The target was a mannose-6-phosphate isomerase-like protein of the cupin superfamily, from Actinomycetes.

Target sequence: MDKLPVDRSEVERFTLGADELTVLATSAQTGGAIFAVEIRMPPGGGVPVLHRHAPGEVYHVLAGEFSFYIGDGVSGAVRRVVAGVGDVVPLAGQTPHTIRNEGTTDAVAFVVHSPGAPMEGFSRAAAALAAAAGGTPAIEDVPRPRPAARHRDARPVRRGRHTPGQCRTVTTTLPKRSPESR

Starting minibinder: MKILDLIFGGIIDIEEFKKALKELKKEFKEAGLSKEEFIDFINFLASYIPYEENPEEVLEAYKEFKKEEEK

The predicted pose of the binder on its target:
């Protein structure tokens, strides 16, 4: 049977931290150029530190929301961009970044890495270590955190409106005189 | 993986970092992964080390470990 289209019931899946990666295209399938996955990031997931690496990345959001923390690489300044369903976020190689799910439901994205080998090699080695350590299955052995009694200040947004793709627009609107409804 | 927990935990204790690297090497051997795969892994892993928040000793410990591995 031809393996195209990719048969999602037969692809590799594994966990990095709390996140599940489904391998949709290997580096070998694209001549080394691209490694592509679907990432499912539960609430609170993602890498908690800014990092930078040679591969560039593109996220196409399929469900939920992702918070992208993006550094300028020079001053230490970091901006926060929230992307929801249908949004696309490109990240050039060596851009300091991290991506988190700060919402209450799973966030899902199709993610491309180019060149493909660095992230693919890292991910596969991590999966092999997990298998050797006792065959821990991917994410399904870990209960998902429920959106527990998280207090989120709805107003802000209430605070607005986060404008996707913009610099961190924290809060507020200036405000004081005749505040409009939020 | 212990090494990821250490790196993601903020300030990195040098002795724990060195120990975690040795344990990772052992885990690679036990999983049947090659030395080349191990070197590539730790090269990519270094991208997560928060250099601005940790002393140069962490980077030096990583470089020394890597140098020894390449012998």
């Amino acid at each position: 049977m031809d393996k195209l289209p990719v048969d999602r019931s037969e692809v590799e899946r594994f966990t990095l931290g709390a996140d599940e990666l489904t391998v949709l295209a290997t580096s070998a399938q694209t001549g080394g150029a691209i490694f592509a996955v679907e990432i499912r990031m539960p609430p609170g997931g993602g890498v908690p530190v800014l990092h930078r690496h040679a591969p560039g990345e593109v996220y196409h959001v399929l469900a939920g929301e992702f918070s992208f923390y993006i550094g300028d690489g020079v001053s230490g300044a970091v901006r926060r961009v929230v992307a929801g369903v249908g949004d696309v976020v490109p990240l050039a190689g060596q851009t300091p970044h991290t991506i988190r799910n700060e919402g209450t439901t799973d966030a899902v994205a199709f993610v491309v890495h180019s060149p493909g080998a660095p992230m693919e090699g890292f991910s596969r080695a991590a999966a092999a270590l997990a298998a050797a350590a006792g065959g821990t299955p991917a994410i399904e052995d870990v209960p998902r955190p429920r959106p527990a009694a998280r207090h989120r200040d709805a107003r802000p947004v209430r605070r607005g409106r986060h404008t996707p793709g913009q610099c961190r627009t924290v809060t507020t609107t200036l405000p004081k005189r005749s505040p409009e409804s939020r | 993986m212990k090494i990821l927990d250490l790196i993601f935990g903020g300030i990195i204790d040098i002795e724990e970092f060195k120990k975690a690297l040795k344990e990772l090497k052992k885990e690679f051997k036990e999983a049947g992964l090659s030395k080349e795969e191990f070197i590539d892994f730790i090269n990519f892993l270094a991208s997560y080390i928060p250099y601005e928040e940790n002393p140069e000793e962490v980077l030096e410990a990583y470089k020394e470990f890597k140098k020894e591995e390449e012998k």

Nothing here was tested in the laboratory; structures and outcomes alike are model-based predictions.

We began with L45Y, in the binder's third helix. With this swap, the binder was predicted to bind far less strongly. L45 had rested against the target's F122, whereas the tyrosine variant could not be placed reliably at all. Presumably there was too little room for a bulkier ring with a polar tip. The starting design remained the parent sequence, our best so far.

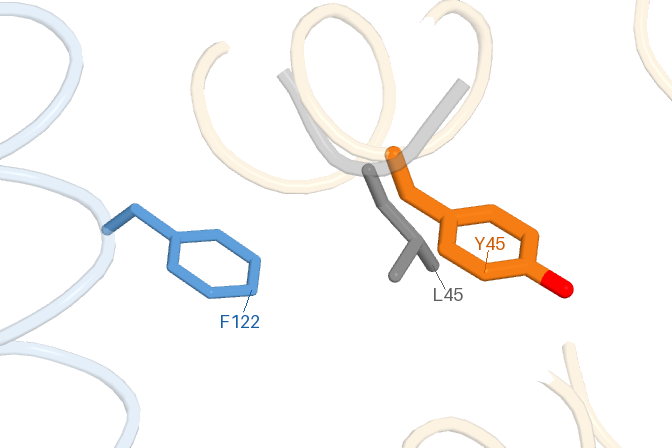
L45Y overlaid on the earlier pose near target F122, with the old side chain in gray, the new one in orange and target residues in blue. The close-ups each come from a single predicted structure, whose polar contacts are dashed; a bond that most other predictions lack is treated as absent in the text.

Next came F41M and F44P, in the same helix. So, variant versus parent sequence: the variant was modelled as binding far more weakly. Binder F41 had covered the target's F122, A125 and A126, and F44 had lain against its H53, P118, M119 and F122. Without the rings, no dependable complex emerged. Proline disrupts helices, which made it a natural suspect, but this step could not separate the swaps. We kept neither.

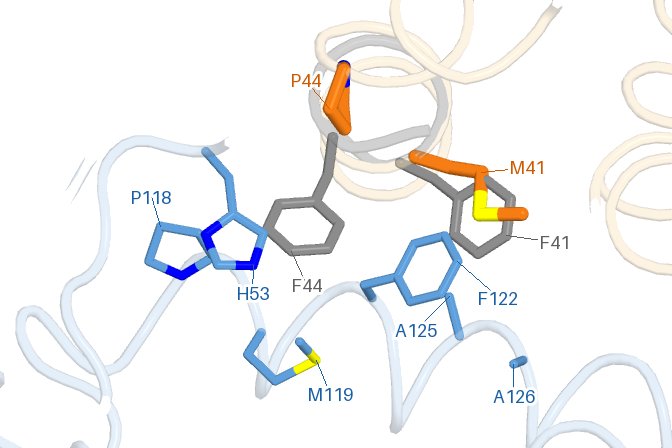
F41M and F44P overlaid on the earlier pose, with target H53, P118, M119, F122, A125 and A126.

Then we had F44M, together with K63R in the fourth helix. One would expect this variant, compared with the parent sequence, to bind more tightly. The pose shifted, and the methionine held on to the target's H53, M119 and F122, though not P118. Binder position 63 made no lasting contact as either lysine or arginine. A flexible, greasy chain may have suited that patch, but neither swap could claim the gain alone. Both entered the parent sequence.

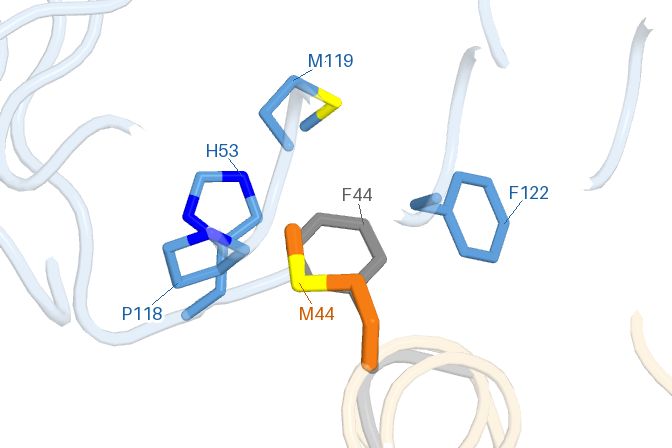
F44M with target H53, P118, M119 and F122, the old binder overlaid on the new pose.

The following step combined E53Y, in the loop after the third helix, with Y62R, in the fourth. This binder underperformed the parent sequence in predicted binding. E53 had grazed the target's T172, while the tyrosine found no steady partner, and position 62 had none before or after. As the pose moved, the backbone of binder S47 gained a hydrogen bond to that of target R52, but binder F8 lost target V49. That trade may have been unfavorable, and both swaps were dropped.

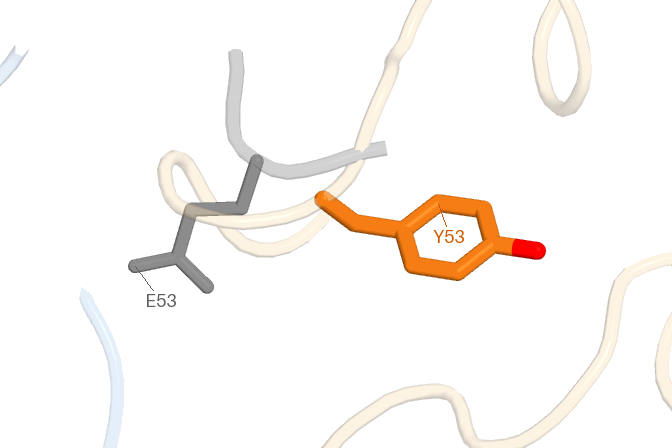
E53Y, with the old binder overlaid on the new pose and no target residue near enough to be drawn.

In that same binder loop came P50Y and E52S, which together were predicted to make binding much weaker. P50 had made no steady contact, and E52 had leaned on the target's K176; the variant had no trustworthy placement. Losing proline's rigidity could have unsettled the loop, or serine could have been too short, but the contacts could not tell us. The parent sequence stood.

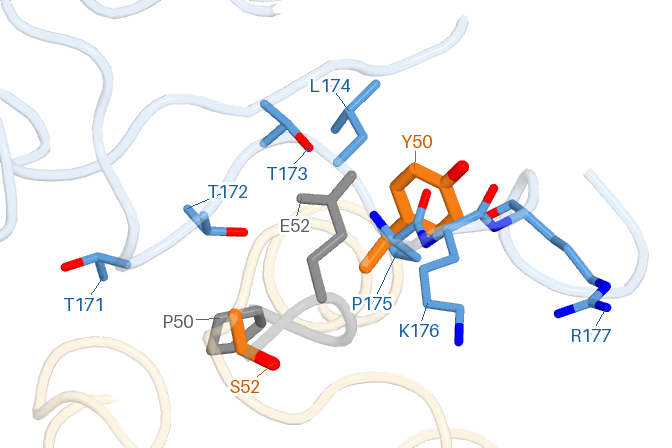
P50Y and E52S overlaid on the earlier pose, beside target T171 through R177.

Then came E52Q by itself. Against the parent sequence, the variant was computed to bind tighter. Glutamine, about the same size but uncharged, left the target's K176 and only brushed its V49 and A149. The larger changes were next door: binder Y51 settled against target L50 and H51, and binder S47 formed the backbone hydrogen bond with target R52. Removing the charge may have freed the loop to sit differently. E52Q was carried forward.

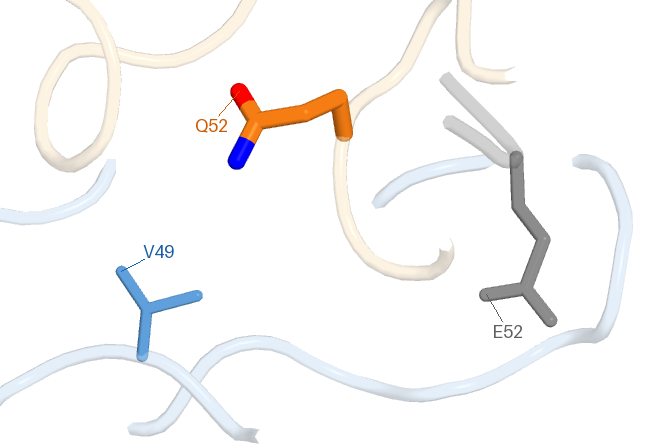
E52Q near target V49, with the old binder overlaid on the new pose.

We moved to F8H in the first helix and A31E in the second. One would expect this variant to bind far more weakly than the parent sequence. Binder F8 had nestled against the target's V47, P48 and V49, and A31 had just reached its L129 and A132. Both swaps put polar groups opposite nonpolar surfaces, so either might explain why the complex could no longer be modelled with confidence. Neither stayed.

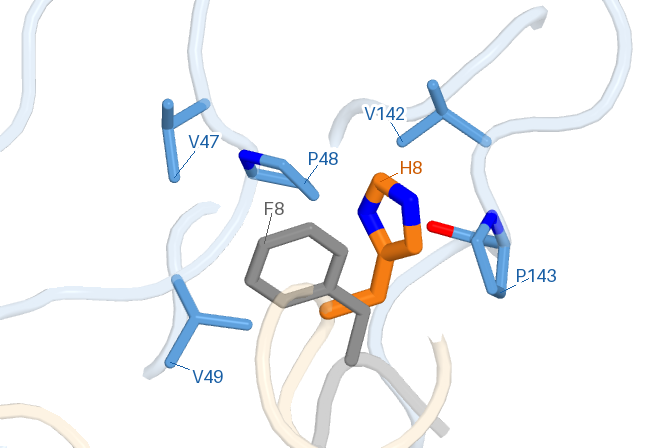
F8H overlaid on the earlier pose, with target V47, P48, V49, V142 and P143.

Back in the third helix, the binder carrying S47G outperformed the parent sequence in predicted binding. Serine and glycine both made the backbone hydrogen bond with the target's R52, so the contact itself did not account for the gain. The pose did shift, and one reading was that losing the side chain let the backbones meet more comfortably. S47G joined the parent sequence.

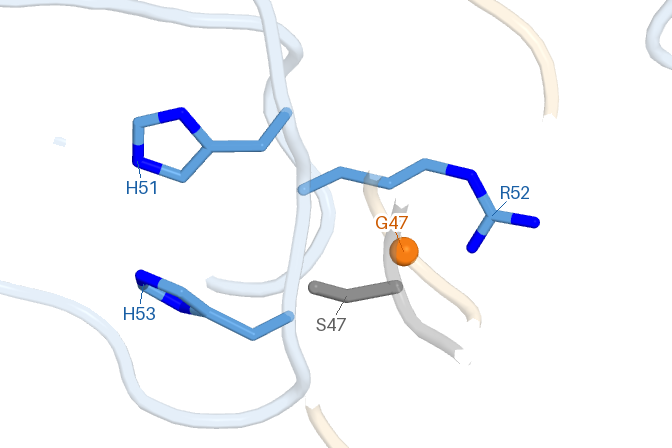
S47G beside target H51, R52 and H53.

With F41R, also in the third helix, the binder was predicted to bind far less strongly. The phenylalanine had sat on the target's F122, A125 and A126, and with arginine no convincing pose was found. Those side chains offer nothing to compensate a buried charge. This time position 41 had changed alone, suggesting that it needed hydrophobic bulk, and we kept F41.

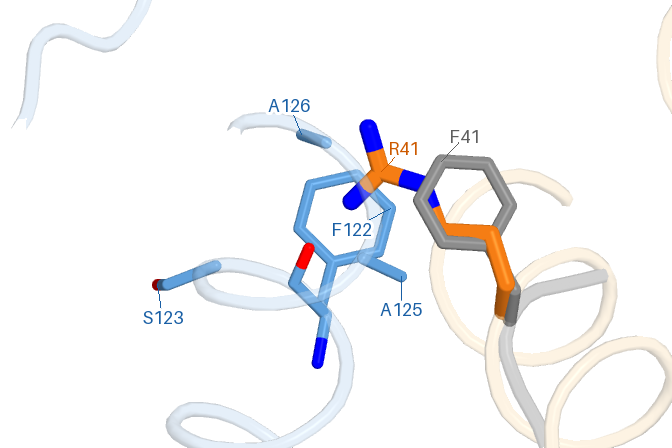
F41R overlaid on the earlier pose, with target F122, S123, A125 and A126.

Next were P50V and Y51F, in the binder's loop. So, variant versus parent sequence: the variant was modelled as the weaker binder. The phenylalanine retained tyrosine's contacts with target L50, H51, R52 and P96, but not P175. Valine, like proline, skimmed target R52, yet it too lost P175. In the shifted pose, binder Y48 also came away from target V49. These small losses may have added up, though we could not assign them to either swap. Both were set aside.

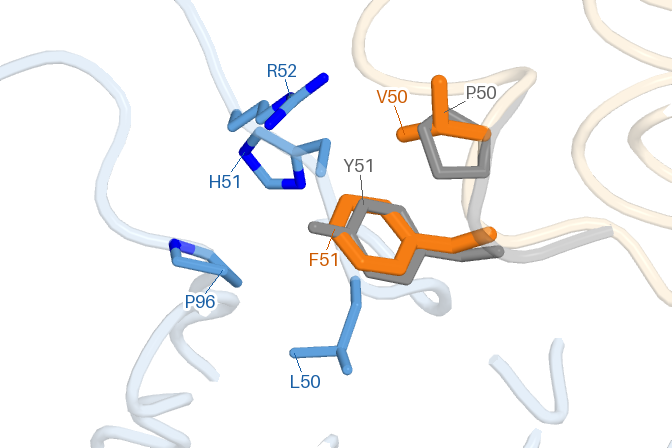
P50V and Y51F with target L50, H51, R52 and P96, the old binder overlaid on the new pose.

Then came E27H, in the second helix. One would expect this variant to bind more weakly than the parent sequence. Histidine actually pressed more fully on the target's L129, which glutamate had only grazed. But the pose shifted, and binder M1 lost its hold on target A126. A local gain apparently came at a cost elsewhere, so E27 stayed.

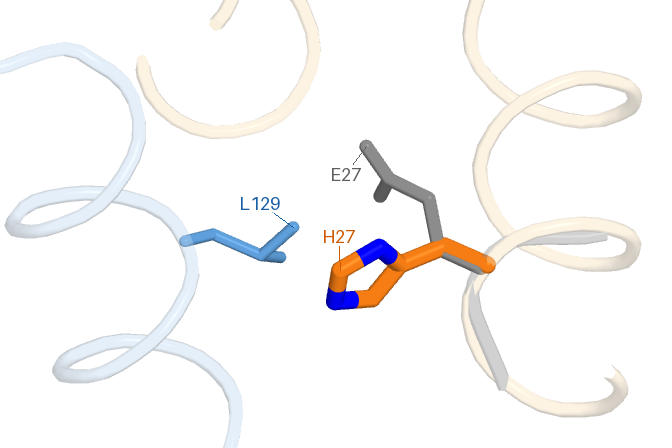
E27H beside target L129, with the old binder overlaid on the new pose.

The binder carrying Y51I, in the loop, fell short of the parent sequence in predicted binding. Tyrosine had spread across the target's L50, H51, R52, P96 and P175. Isoleucine made no lasting contact, and the binder adopted a different pose. Being hydrophobic was seemingly not enough here: a short, branched chain could not replace a broad, flat ring. We retained Y51.

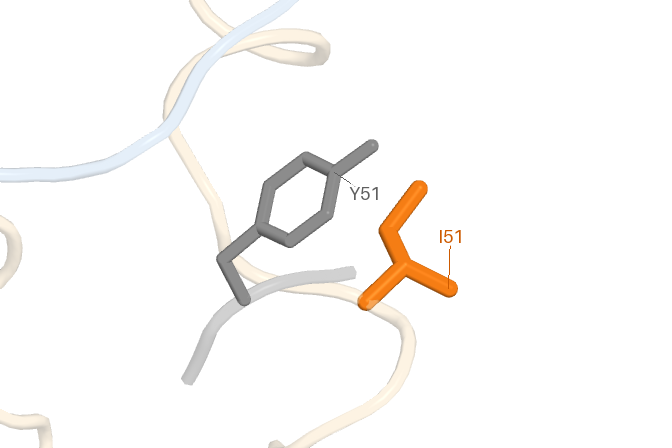
Y51I, with the old binder overlaid on the new pose and no target residue within drawing range.

Returning to the third helix, M44R was predicted to make the binder hold on far less strongly. Methionine had by now been touching the target's H53, P118, M119 and F122. Arginine reached all but P118, and in the shifted pose binder Y51 even gained a hydrogen bond to target R52. So the contacts looked similar, and the likely trouble was a charge in a largely nonpolar patch. M44 remained.

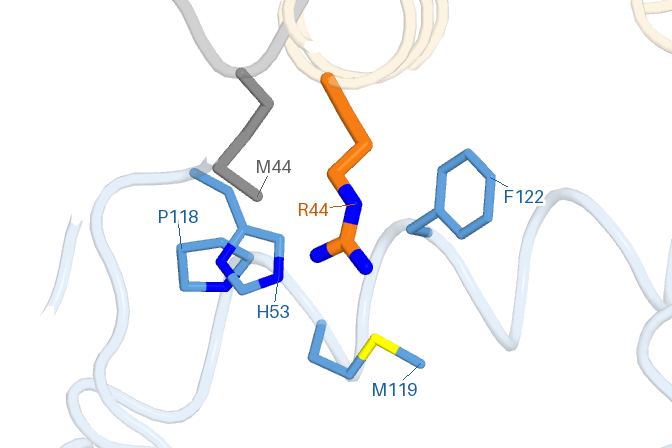
M44R among target H53, P118, M119 and F122.

The next step paired G9E, in the first helix, with A31V, in the second. Against the parent sequence, this variant was computed to bind tighter. Glycine had made no steady contact, while glutamate just reached the target's oppositely charged K176. Valine kept alanine's light touch on target L129 and A132 and added A128, and the pose shifted. Charge attraction, a steadier first helix or extra nonpolar cover could each have helped. Both swaps were carried forward, with the credit undivided.

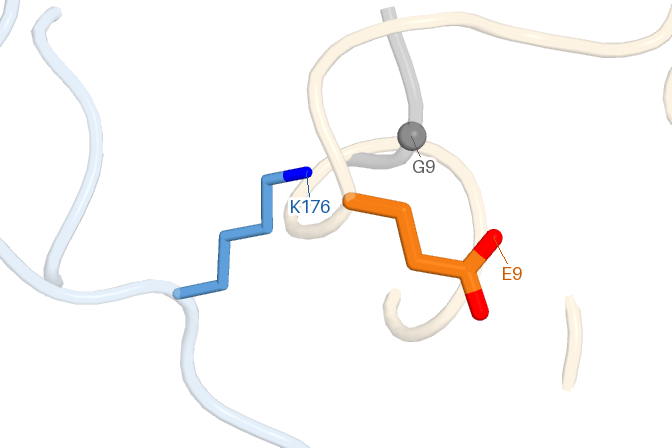
G9E beside target K176.

Then we had F28L in the second helix and G47W in the third. One would expect this variant to bind far more weakly than the parent sequence. Binder F28 had rested on target A125 and L129, and G47 had made the backbone hydrogen bond to target R52. The variant gave no reliable pose. Tryptophan plausibly crowded a spot where glycine had beaten even serine, although the smaller side chain at 28 may also have hurt. We kept neither.

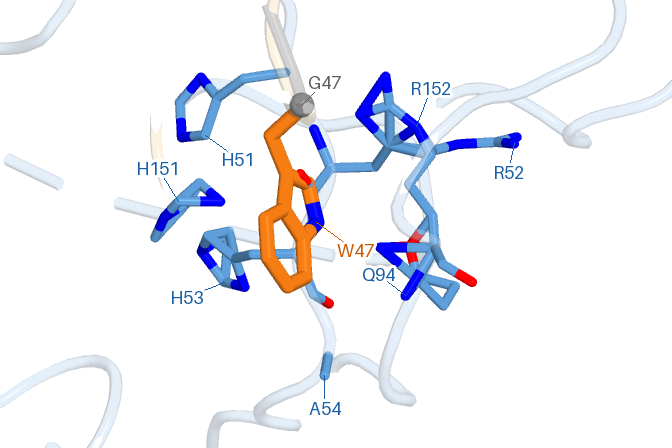
G47W overlaid on the earlier pose, with target H51 through A54, Q94, H151 and R152.

The binder carrying D5I in the first helix and Q52N in the loop underperformed the parent sequence in predicted binding. D5 had brushed the target's P179, and Q52 its V49. Neither replacement kept a steady contact, and the pose moved. Asparagine may simply have been too short, but such faint contacts explained little, and the swaps were not tried apart. Both were dropped.

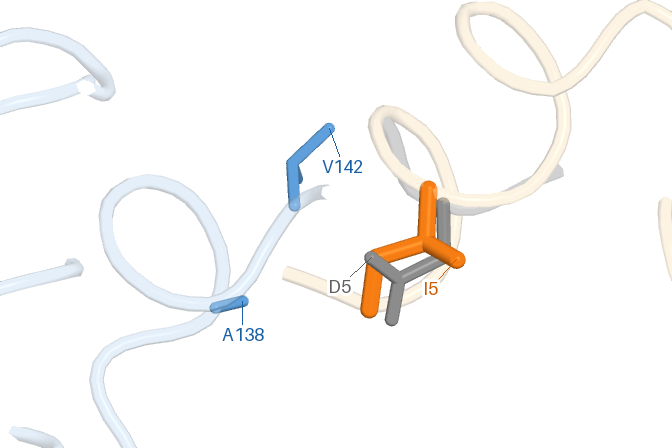
D5I with target A138 and V142, the old binder overlaid on the new pose.

With Y51F in the loop and P55A in the fourth helix, the binder was predicted to bind about as strongly as before. The pose shifted, and phenylalanine preserved the ring's contacts with target L50, H51, R52 and P96, but lost the hydrogen bond that tyrosine was now making to R52. Alanine gave up proline's slight contact with target R158. The ring therefore seemed to matter more than its hydroxyl, hinting that P50V had contributed to the earlier loss with Y51F. The parent sequence was unchanged.

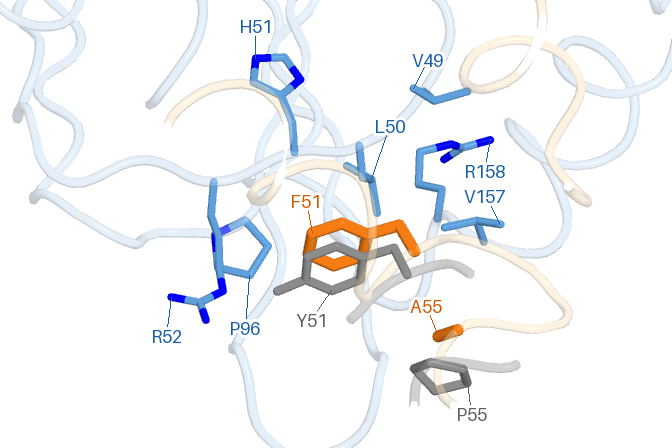
Y51F and P55A with target V49 through R52, P96, V157 and R158.

Then came M44F and Y48F, both in the third helix. So, variant versus parent sequence: the modelled binding was about the same. F44 met the same target residues as methionine, H53, P118, M119 and F122, and F48 kept tyrosine's contacts with target V47, V49 and H51. Binder F8 lost target V49 as the pose shifted. Unless the swaps offset each other, either hydrophobic residue served at 44, and the hydroxyl at 48 was dispensable. Neither swap was adopted.

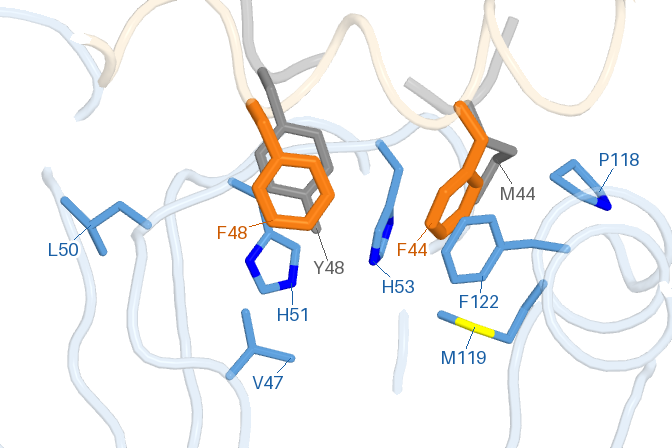
M44F and Y48F with target V47, L50, H51, H53, P118, M119 and F122.

The best design overall thus carried G9E, A31V, F44M, S47G, E52Q and K63R. It was predicted to bind far better than the starting design, with a confidently modelled interface.

Final minibinder: MKILDLIFEGIIDIEEFKKALKELKKEFKEVGLSKEEFIDFINMLAGYIPYQENPEEVLEAYREFKKEEEK

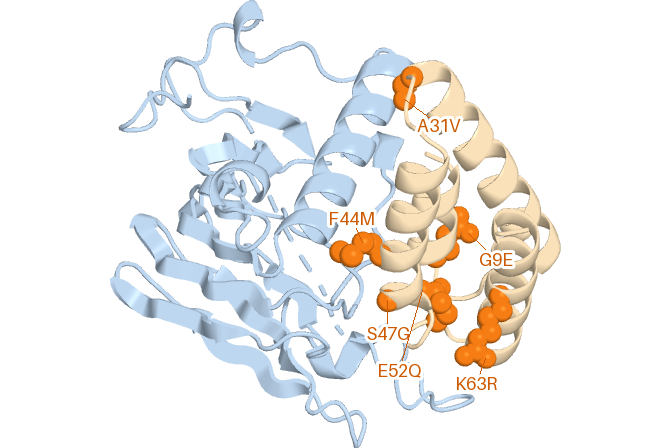
The whole final complex, with the target in pale blue, the binder in pale orange and side chains that differ from the start as orange spheres.

So what did this target want? The predictions favored hydrophobic cover for its helical surface from P118 to L129. On the binder, that meant phenylalanine at 41, leucine at 45, and methionine or phenylalanine at 44, all meeting target F122. Binder M1, F28 and L33 extended that cover toward target A125, A126 and L129, with E27 also against L129, though M1, F28 and L33 were never changed alone.

Along the target's loop from V47 to H53, the predictions favored aromatic rings at binder positions 8, 48 and 51, with the clearest evidence at 51 and the tyrosine hydroxyls apparently optional. They also favored glycine at binder position 47, where backbone met backbone at target R52, and glutamine over glutamate at 52.

What they argued against was arginine at binder positions 41 or 44, tyrosine at 45, isoleucine at 51 and histidine at 27. On the weaker evidence of paired swaps, they also discouraged proline at 44, a large side chain at 47, polar replacements at 8 and 31, and giving up the proline at 50.